# Side-chain changes at a nanobody interface with a peptidase A2 domain

A proline set in a strand marked the binding site, where it met three aromatic rings of the starting nanobody (VHH). It belonged to the target, a peptidase A2 domain-containing protein from Candidatus Kuenenbacteria. Nothing was measured; all structures and outcomes were computed predictions.

Target sequence: MNLVFPYKQLGQKYFPIIPLVLSRGRQVKIAEALVDSGANISVFNSALAEELGIKIESGEKIVLSSANSHMIGYLHKVKTRLGKAQLNLPIIFTKELTSSFNLLGREGFFNKFIVCFNDGKSKIKLTALN

Starting binder: QVQLQESGGGLVQAGGSLRLSCAASGSISIIYFMGWYRQAPGKQREFVAISDDEATQYAGSVKGRFTISRDNAKNTVYLQMNSLEPEDTAVYYCNVFTQFGHYWGQGTQVTVSA

The two are predicted to dock like this:
Amino acid sequence: MNLVFPYKQLGQKYFPIIPLVLSRGRQVKIAEALVDSGANISVFNSALAEELGIKIESGEKIVLSSANSHMIGYLHKVKTRLGKAQLNLPIIFTKELTSSFNLLGREGFFNKFIVCFNDGKSKIKLTALN
Amino acid sequence: QVQLQESGGGLVQAGGSLRLSCAASGSISIIYFMGWYRQAPGKQREFVAISDDEATQYAGSVKGRFTISRDNAKNTVYLQMNSLEPEDTAVYYCNVFTQFGHYWGQGTQVTVSA
Repeated sequence: MNLVFPYKQLGQKYFPIIPLVLSRGRQVKIAEALVDSGANISVFNSALAEELGIKIESGEKIVLSSANSHMIGYLHKVKTRLGKAQLNLPIIFTKELTSSFNLLGREGFFNKFIVCFNDGKSKIKLTALN
Repeated sequence: QVQLQESGGGLVQAGGSLRLSCAASGSISIIYFMGWYRQAPGKQREFVAISDDEATQYAGSVKGRFTISRDNAKNTVYLQMNSLEPEDTAVYYCNVFTQFGHYWGQGTQVTVSA
């Protein structure tokens, strides 16, 4: 299975930001995330968890460290759709997200797809491994 | 700027049918999803249905009764609502998700009487 997403244009630059469909119970929300091979796990703004009806603090507490600070988040597995592909994506939700974007990280995503960044054509291609 | 023109709402008796439509116009960018959400008085806006080029998805409460369809040439989405129940009463909002984010219609009232 191959999925192709155009990059998102922000000003004069193009970024590998792609849409995801997240589901919990009766709630279905569309989110965007930067495809980030430098992130071990996905990190999303907690506002999205609230919209999905997820009790954020019921997840496993995770402390994320950076050079100058620590960020507190809570890990949840979320039913996630990318095009036709269905995933049970591990996501850390945090109120302290410093990035302008949600991050789509390695766990549950990069280990299920070959991820090809085509900056010249401003496209990202996902090839399913299984 | 994307403008959304919704139509097809109204008053109907339980068991009846309505068809909603929503046409997107203006500065159209890449459209990822078109869909419908609804909001009953005093409740949170809830998902009804979405469609992209790959799949359709429905809320469990409407699956089998509602059908979403798209006419990509006209940038128009439809919601065929059959076997309507009083609990389907709500303002129905068209939603279009583009590479620049969400656009919402002004809403159309659907009222289902017993």

Numbering is sequential along each chain, rather than by an antibody scheme. In each round, a script made changes to the parent, the best binder so far.

Initially, binder Tyr32 and Phe33 (CDR1) and Phe97 (CDR3) surrounded that proline, target Pro19. In CDR2, binder Ile50 rested on target Val21, and binder Asp52 formed a salt bridge with target Arg81. The framework met target Val28.

## CDR2 and the rings around target Pro19

In round 1, for p.Tyr32Met with p.Ile50Tyr, predicted binding was lower. Binder Tyr32 had covered target Pro6 and Pro19, and binder Ile50 had touched target Val21. The variant could not be placed reliably, so its contacts were unknown and the starting design remained the parent.

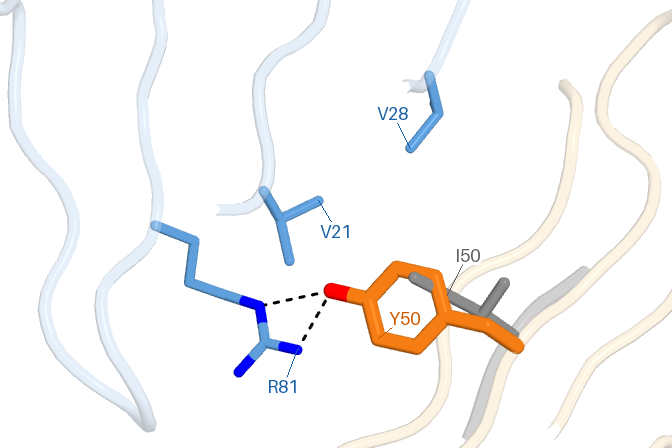
The p.Ile50Tyr change near target Val21, Val28 and Arg81, with the old side chain gray, the new one orange and target residues blue. Here and below, any dashes link polar atoms that lie close in one sampled model; the text follows the consensus of the predictions, so the two can differ.

In round 2, p.Ile50Trp with p.Glu54Pro reduced predicted binding. The replaced residues had met target Val21 and the target's Gly83–Lys84 loop, respectively, and no dependable pose emerged. The indole may have fitted poorly, or proline may have constrained CDR2.

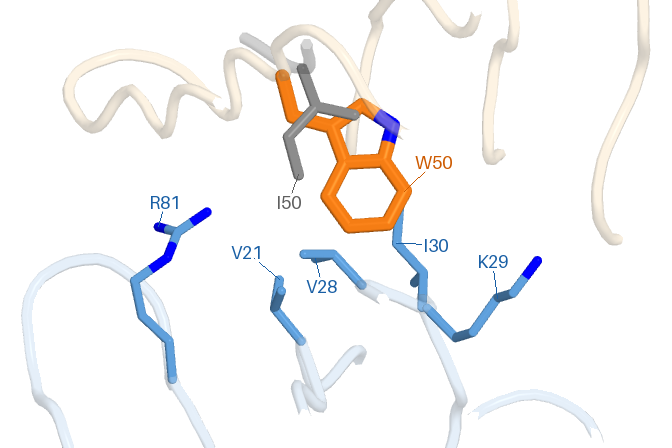
The p.Ile50Trp change beside target Val21, Val28, Ile30 and Arg81.

The round 3 variant, carrying p.Tyr32Arg, p.Ile50Gly and p.Phe97Trp, was expected to bind more weakly than the parent. It put a charge where a ring had met two target prolines, removed the side chain against target Val21, and enlarged the ring over target Pro19, Ile30 and Glu32. Its placement was uncertain, and any of the three could have disturbed the packing.

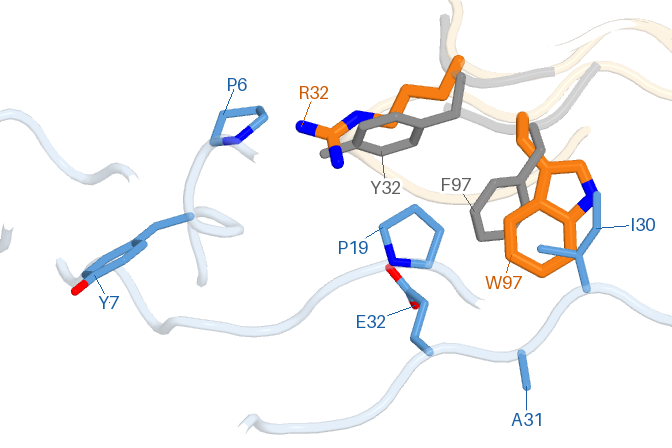
The p.Phe97Trp and p.Tyr32Arg changes, overlaid on the parent's pose, near target Pro6, Pro19, Ile30 and Glu32.

Round 4 combined p.Tyr32Phe, p.Asp52Tyr and p.Phe100Leu, and the prediction was, in a word, worse. Binder residue 32 lost its hydroxyl, and binder Phe100 had held no steady contact. Losing the carboxylate paired with target Arg81 was a plausible cost, although no trustworthy pose was available to support this.

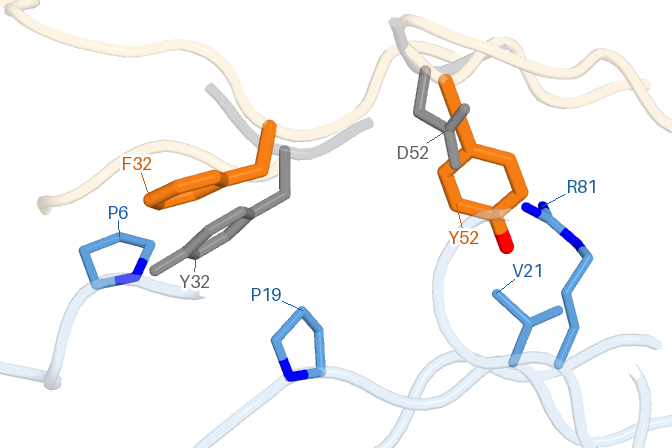
The p.Tyr32Phe and p.Asp52Tyr changes, overlaid on the parent's pose, near target Pro6, Pro19, Val21 and Arg81.

In round 5, the modelled interface for p.Glu54Asp with p.Phe97Leu was poorer than the parent's. One change shortened the acid beside target Gly83 and Lys84, and the other removed the ring against target Pro19, Ile30 and Glu32. New contacts were unresolved, but leucine may have replaced that flat surface poorly.

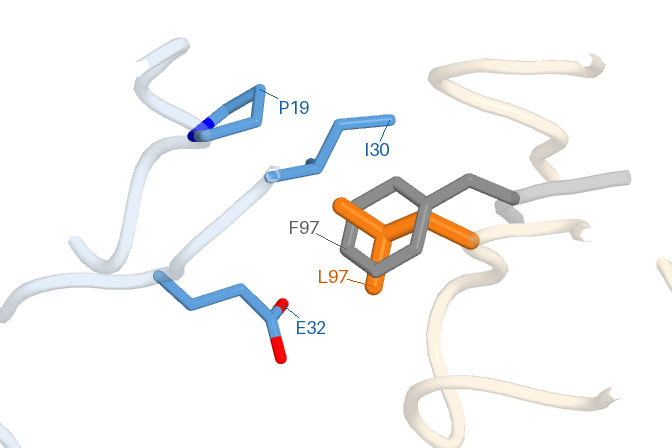
The p.Phe97Leu change beside target Pro19, Ile30 and Glu32.

For p.Tyr32Gln with p.Phe97Asn, in round 6, computed binding was lower. Two rings flanking target Pro19 became polar amides, and the binder found no settled position. Loss of nonpolar cover over the proline was a reasonable explanation.

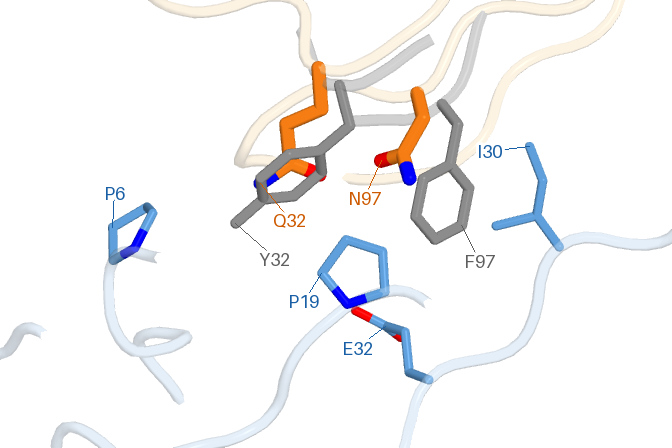
The p.Tyr32Gln and p.Phe97Asn changes, overlaid on the parent's pose, near target Pro6, Pro19, Ile30 and Glu32.

## The binder loops along target Pro6, Pro19 and Val21

In round 7, p.Tyr32Met with p.Phe100Ile boosted predicted binding, and both were carried forward. Methionine, flexible and nonpolar, kept the contacts with target Pro6 and Pro19. Unlike the phenylalanine before it, binder Ile100 engaged the target, touching Gln9 and hydrogen-bonding through its backbone to Lys8. Binder Gln99 gained packing against target Pro6 and a backbone-to-backbone bond with target Gln9, while binder His102 left target Ile30. This suggested that CDR3 had shifted favorably, although neither change was tested alone.

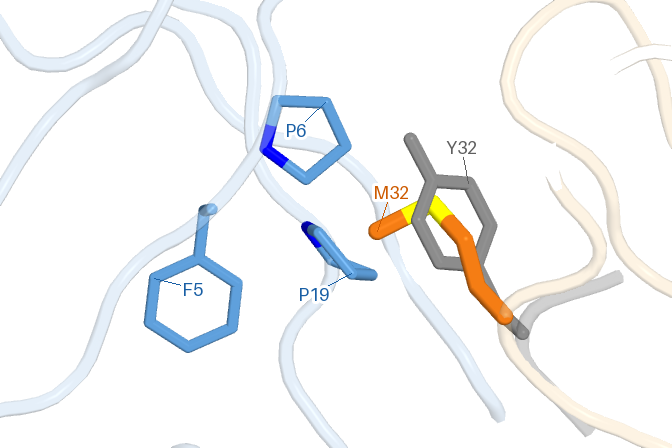
The p.Tyr32Met change beside target Phe5, Pro6 and Pro19.

The round 8 variant, p.Asp52Asn with p.Phe97Val, was expected to bind far more weakly than the new parent. It neutralized the partner of target Arg81 and shrank the side chain over target Pro19, Ile30 and Glu32. No reliable pose resulted, and lost charge pairing, lost packing or both may have been responsible.

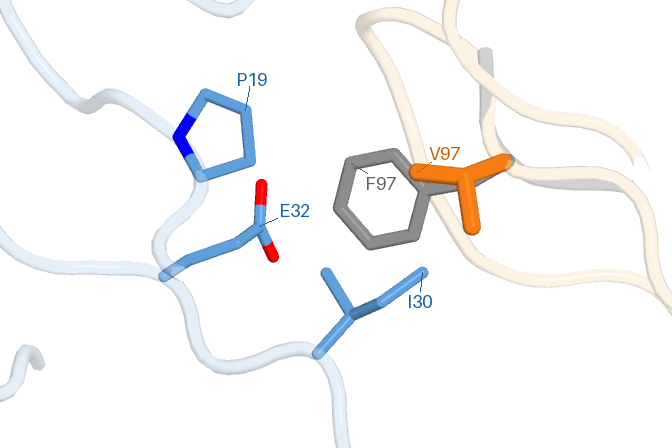
The p.Phe97Val change, overlaid on the parent's pose, near target Pro19, Ile30 and Glu32.

Round 9 paired p.Phe33Asp with p.Ala55Tyr, and the prediction was, in short, far worse. Binder Phe33 had lain on target Pro19, Val21 and Ile30, whereas binder Ala55 had only grazed target Arg81. The new arrangement was undetermined. Burying a carboxylate on that nonpolar patch would probably be costly, and the tyrosine may have added crowding.

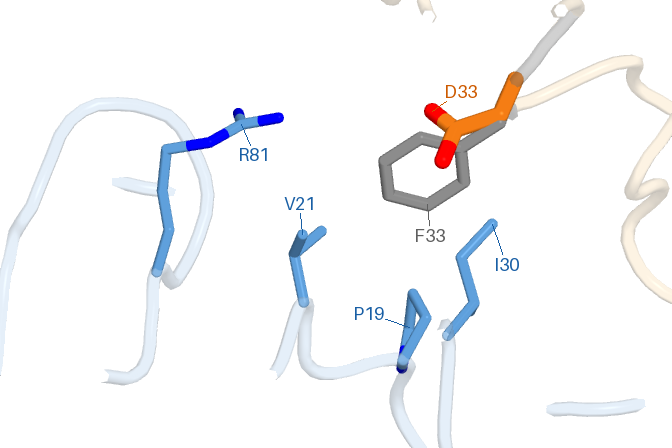
The p.Phe33Asp change, overlaid on the parent's pose, near target Pro19, Val21, Ile30 and Arg81.

In round 10, the modelled interface for p.Ile28Asp with p.Met32Tyr was less favorable than the parent's. Binder Ile28 had made no consistent contact, and tyrosine had earlier reached the same target prolines as methionine. The variant's pose was uncertain, and the old contacts did not explain the result.

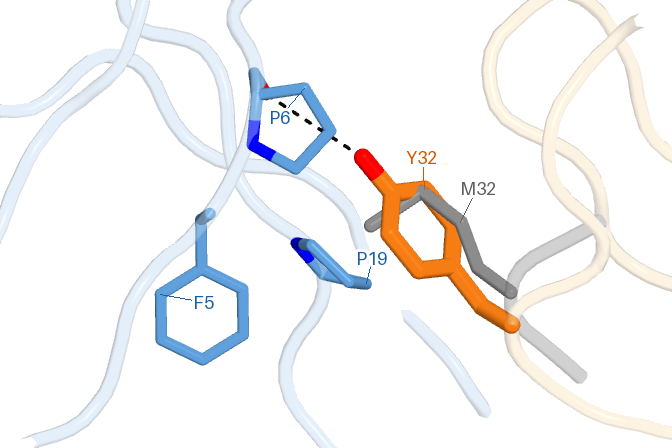
The p.Met32Tyr change beside target Phe5, Pro6 and Pro19.

For p.Met32Leu with p.Phe97Lys, in round 11, predicted binding was far lower. Both replaced side chains had touched target Pro19, and no clear pose remained. Although target Glu32 offered a nearby opposite charge, lysine may have been a poor substitute for a ring against target Pro19 and Ile30.

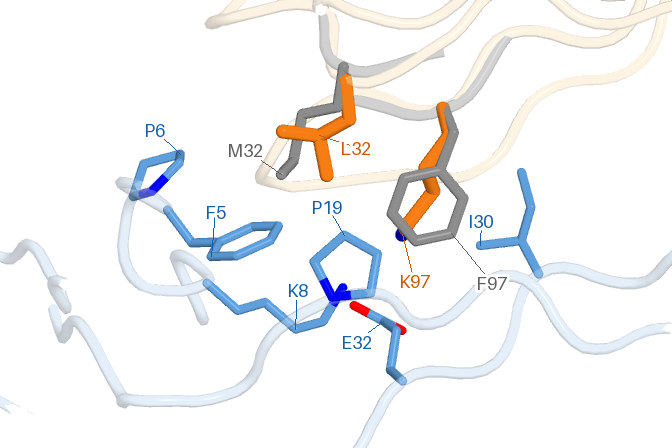
The p.Phe97Lys and p.Met32Leu changes, overlaid on the parent's pose, near target Pro6, Pro19, Ile30 and Glu32.

In round 12, p.Phe33Tyr with p.Gln99Leu sharply reduced computed binding. The ring on target Pro19, Val21 and Ile30 acquired a hydroxyl. Binder Gln99 had touched target Pro6 and bonded to the backbone of target Tyr7 and Gln9. New contacts could not be assigned, but leucine lacked the amide needed for the Tyr7 bond, a possible cause.

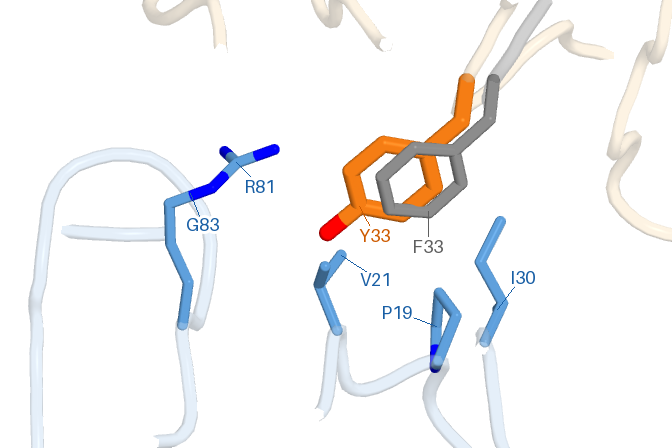
The p.Phe33Tyr change beside target Pro19, Val21, Ile30 and Arg81.

The round 13 variant, p.Ile30Ala with p.Phe33Tyr, was expected to bind more weakly than the parent. It could not be positioned with confidence. Alongside the added hydroxyl near target Pro19, trimming binder Ile30 may have removed useful packing against target Pro6.

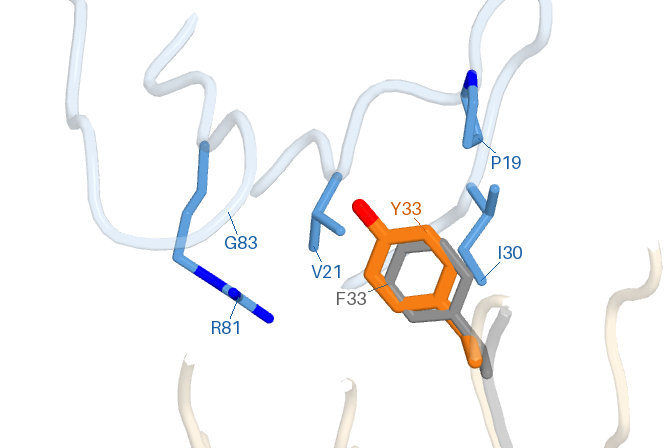
The p.Phe33Tyr change with target Pro19, Val21, Ile30 and Gly83.

Round 14 joined p.Met32Tyr with p.Phe33Tyr, and the prediction was, in a word, better; this variant became the parent. Binder Tyr33 retained the packing on target Pro19, Val21 and Ile30 and added a hydrogen bond to the Pro19 backbone. Binder Tyr32 met target Phe5 and Pro19 instead of Pro6 and Pro19. Binder Glu54 exchanged target Lys84 for Leu3, binder Glu46 lost a salt bridge with target Arg26, and binder Gln99 lost its bond to target Gln9. Each tyrosine had fared worse on the same parent with other partners, suggesting that those partners were costly or that the tyrosines worked together.

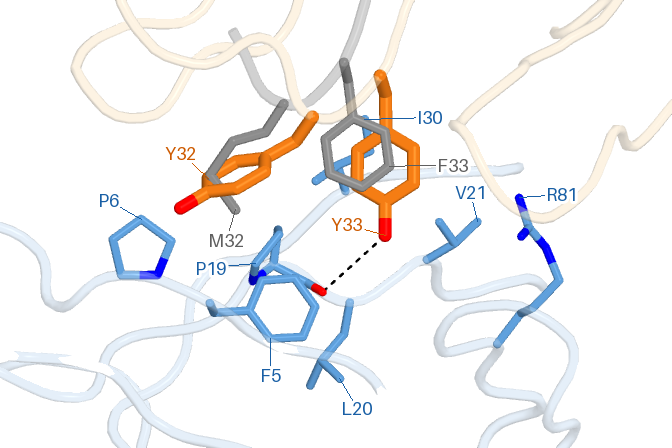
The p.Phe33Tyr and p.Met32Tyr changes beside target Phe5, Pro6, Pro19, Val21 and Ile30.

## The target's N-terminal segment and Gly83 loop

In round 15, the modelled interface for p.Gln99Tyr with p.His102Glu was better than the parent's, and both were kept. Binder Tyr99 preserved glutamine's bond to the backbone of target Tyr7, added one to that of target Gln9, and lay along target Pro6, Tyr7 and Lys8. Binder residue 102 had no steady contact before or after, and binder Glu46 regained target Arg26. The ring's broader coverage may have helped, though a charge effect from the new glutamate was not excluded.

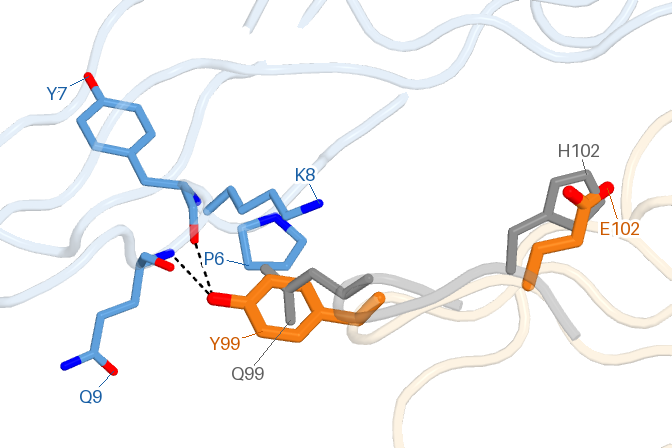
The p.Gln99Tyr and p.His102Glu changes with target Pro6, Tyr7, Lys8 and Gln9.

For p.Ile50Thr with p.Ala55Thr, in round 16, predicted binding was far lower. Binder Ile50 had by then rested on target Ile30, and binder Ala55 had brushed target Arg81 and Gly83. With no dependable pose, reduced nonpolar packing at the first position and crowding at the second remained conjectures.

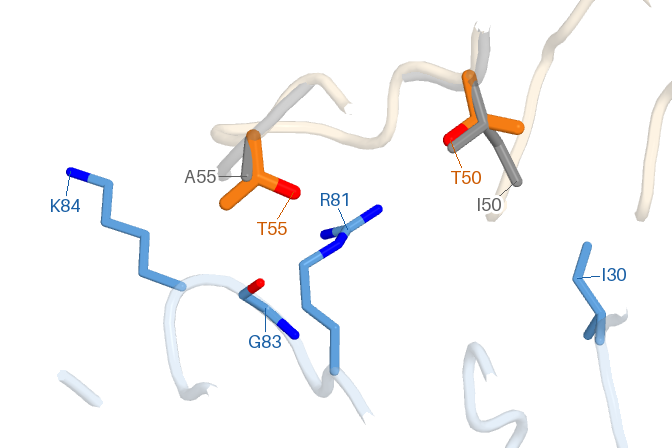
The p.Ile50Thr and p.Ala55Thr changes, overlaid on the parent's pose, near target Ile30, Arg81, Gly83 and Lys84.

In round 17, p.Ile30Gln, p.Tyr32Trp and p.Ile50Leu together greatly reduced computed binding. Binder Gln30 scarcely reached target Pro6, where isoleucine had packed. Binder Trp32 still met target Phe5 and Pro19, and binder Leu50 touched target Val21 as well as Ile30. Looser packing at target Pro6 may have contributed, but the contacts hardly explained so large a drop.

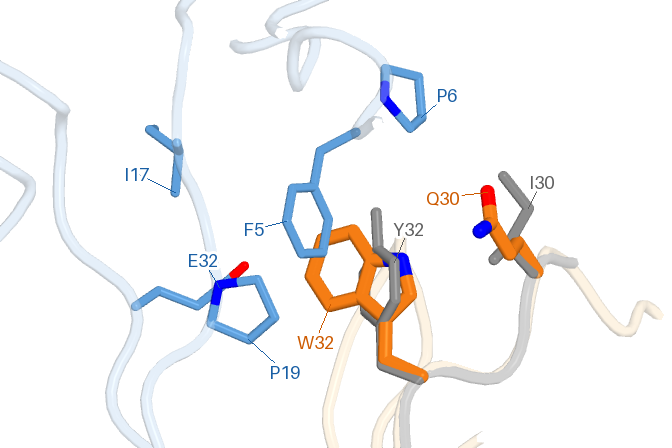
The p.Tyr32Trp and p.Ile30Gln changes beside target Phe5, Pro6, Ile17 and Pro19.

The round 18 variant, carrying p.Glu54Trp, p.Phe97Tyr and p.Tyr99Gln, was expected to bind more strongly than the parent and was retained. Binder Trp54 kept target Leu3 and Gly83 and also reached Phe5. Binder Tyr97 stayed on target Ile30 and Glu32 but left Pro19. Binder Gln99 bonded to the backbone of target Pro6 and Tyr7 rather than Tyr7 and Gln9, and packed only against target Lys8. Added nonpolar contact from the indole was a plausible benefit, but no change was isolated.

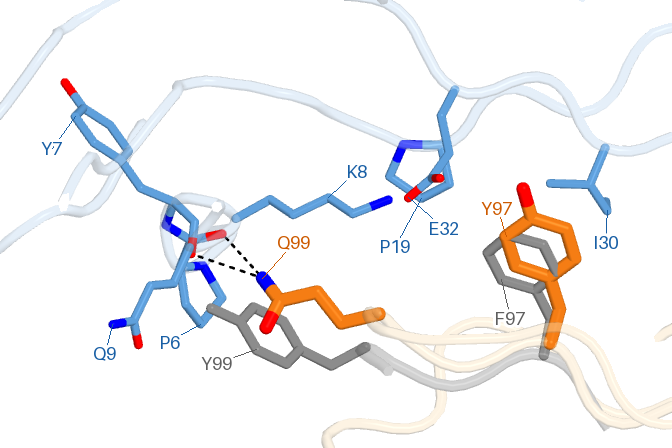
The p.Tyr99Gln and p.Phe97Tyr changes with target Pro6, Tyr7, Lys8, Pro19, Ile30 and Glu32.

## The whole interface

The round 18 design was the best overall, with far better predicted binding than the start. Its net changes were p.Phe33Tyr, p.Glu54Trp, p.Phe97Tyr, p.Phe100Ile and p.His102Glu, and its interface was modelled with confidence.

Final binder: QVQLQESGGGLVQAGGSLRLSCAASGSISIIYYMGWYRQAPGKQREFVAISDDWATQYAGSVKGRFTISRDNAKNTVYLQMNSLEPEDTAVYYCNVYTQIGEYWGQGTQVTVSA

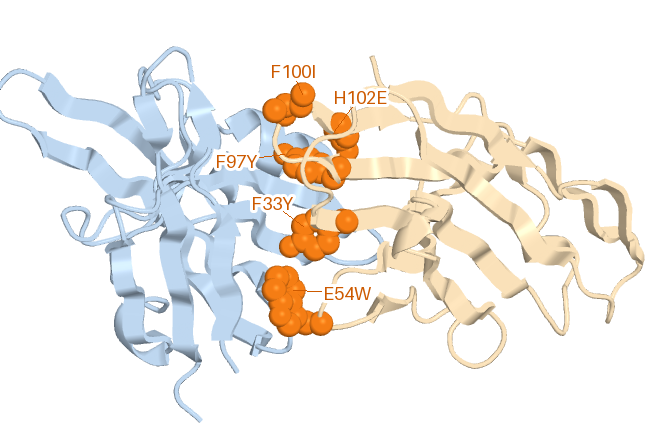
The final complex, with the target pale blue, the binder pale orange and side chains that differ from the start as orange spheres.

Because changes always came in groups, preferences at single positions were inferred. The predictions favored aromatic cover over target Phe5, Pro19, Val21 and Ile30, supplied by tyrosines at binder positions 32, 33 and 97 and tryptophan at 54. Methionine also served at 32. They favored hydrogen bonds to the target backbone from binder Tyr33 and from glutamine or tyrosine at 99, with isoleucine alongside at 100.

Every retained design kept binder Ile30 against target Pro6, binder Ile50 on the nonpolar patch and binder Asp52 opposite target Arg81. Unchanged binder residues completed the interface: Tyr37 and Phe47 at target Val28, Arg45 at target Gln27, Glu46 at target Arg26, and Gln57 at target Ser23 and Arg81.

The predictions disfavored combinations that replaced binder Ile30, Ile50 or Asp52, enlarged Ala55, or placed aspartate at 28 or 33, leucine at 99, or tryptophan or a nonaromatic side chain at 97.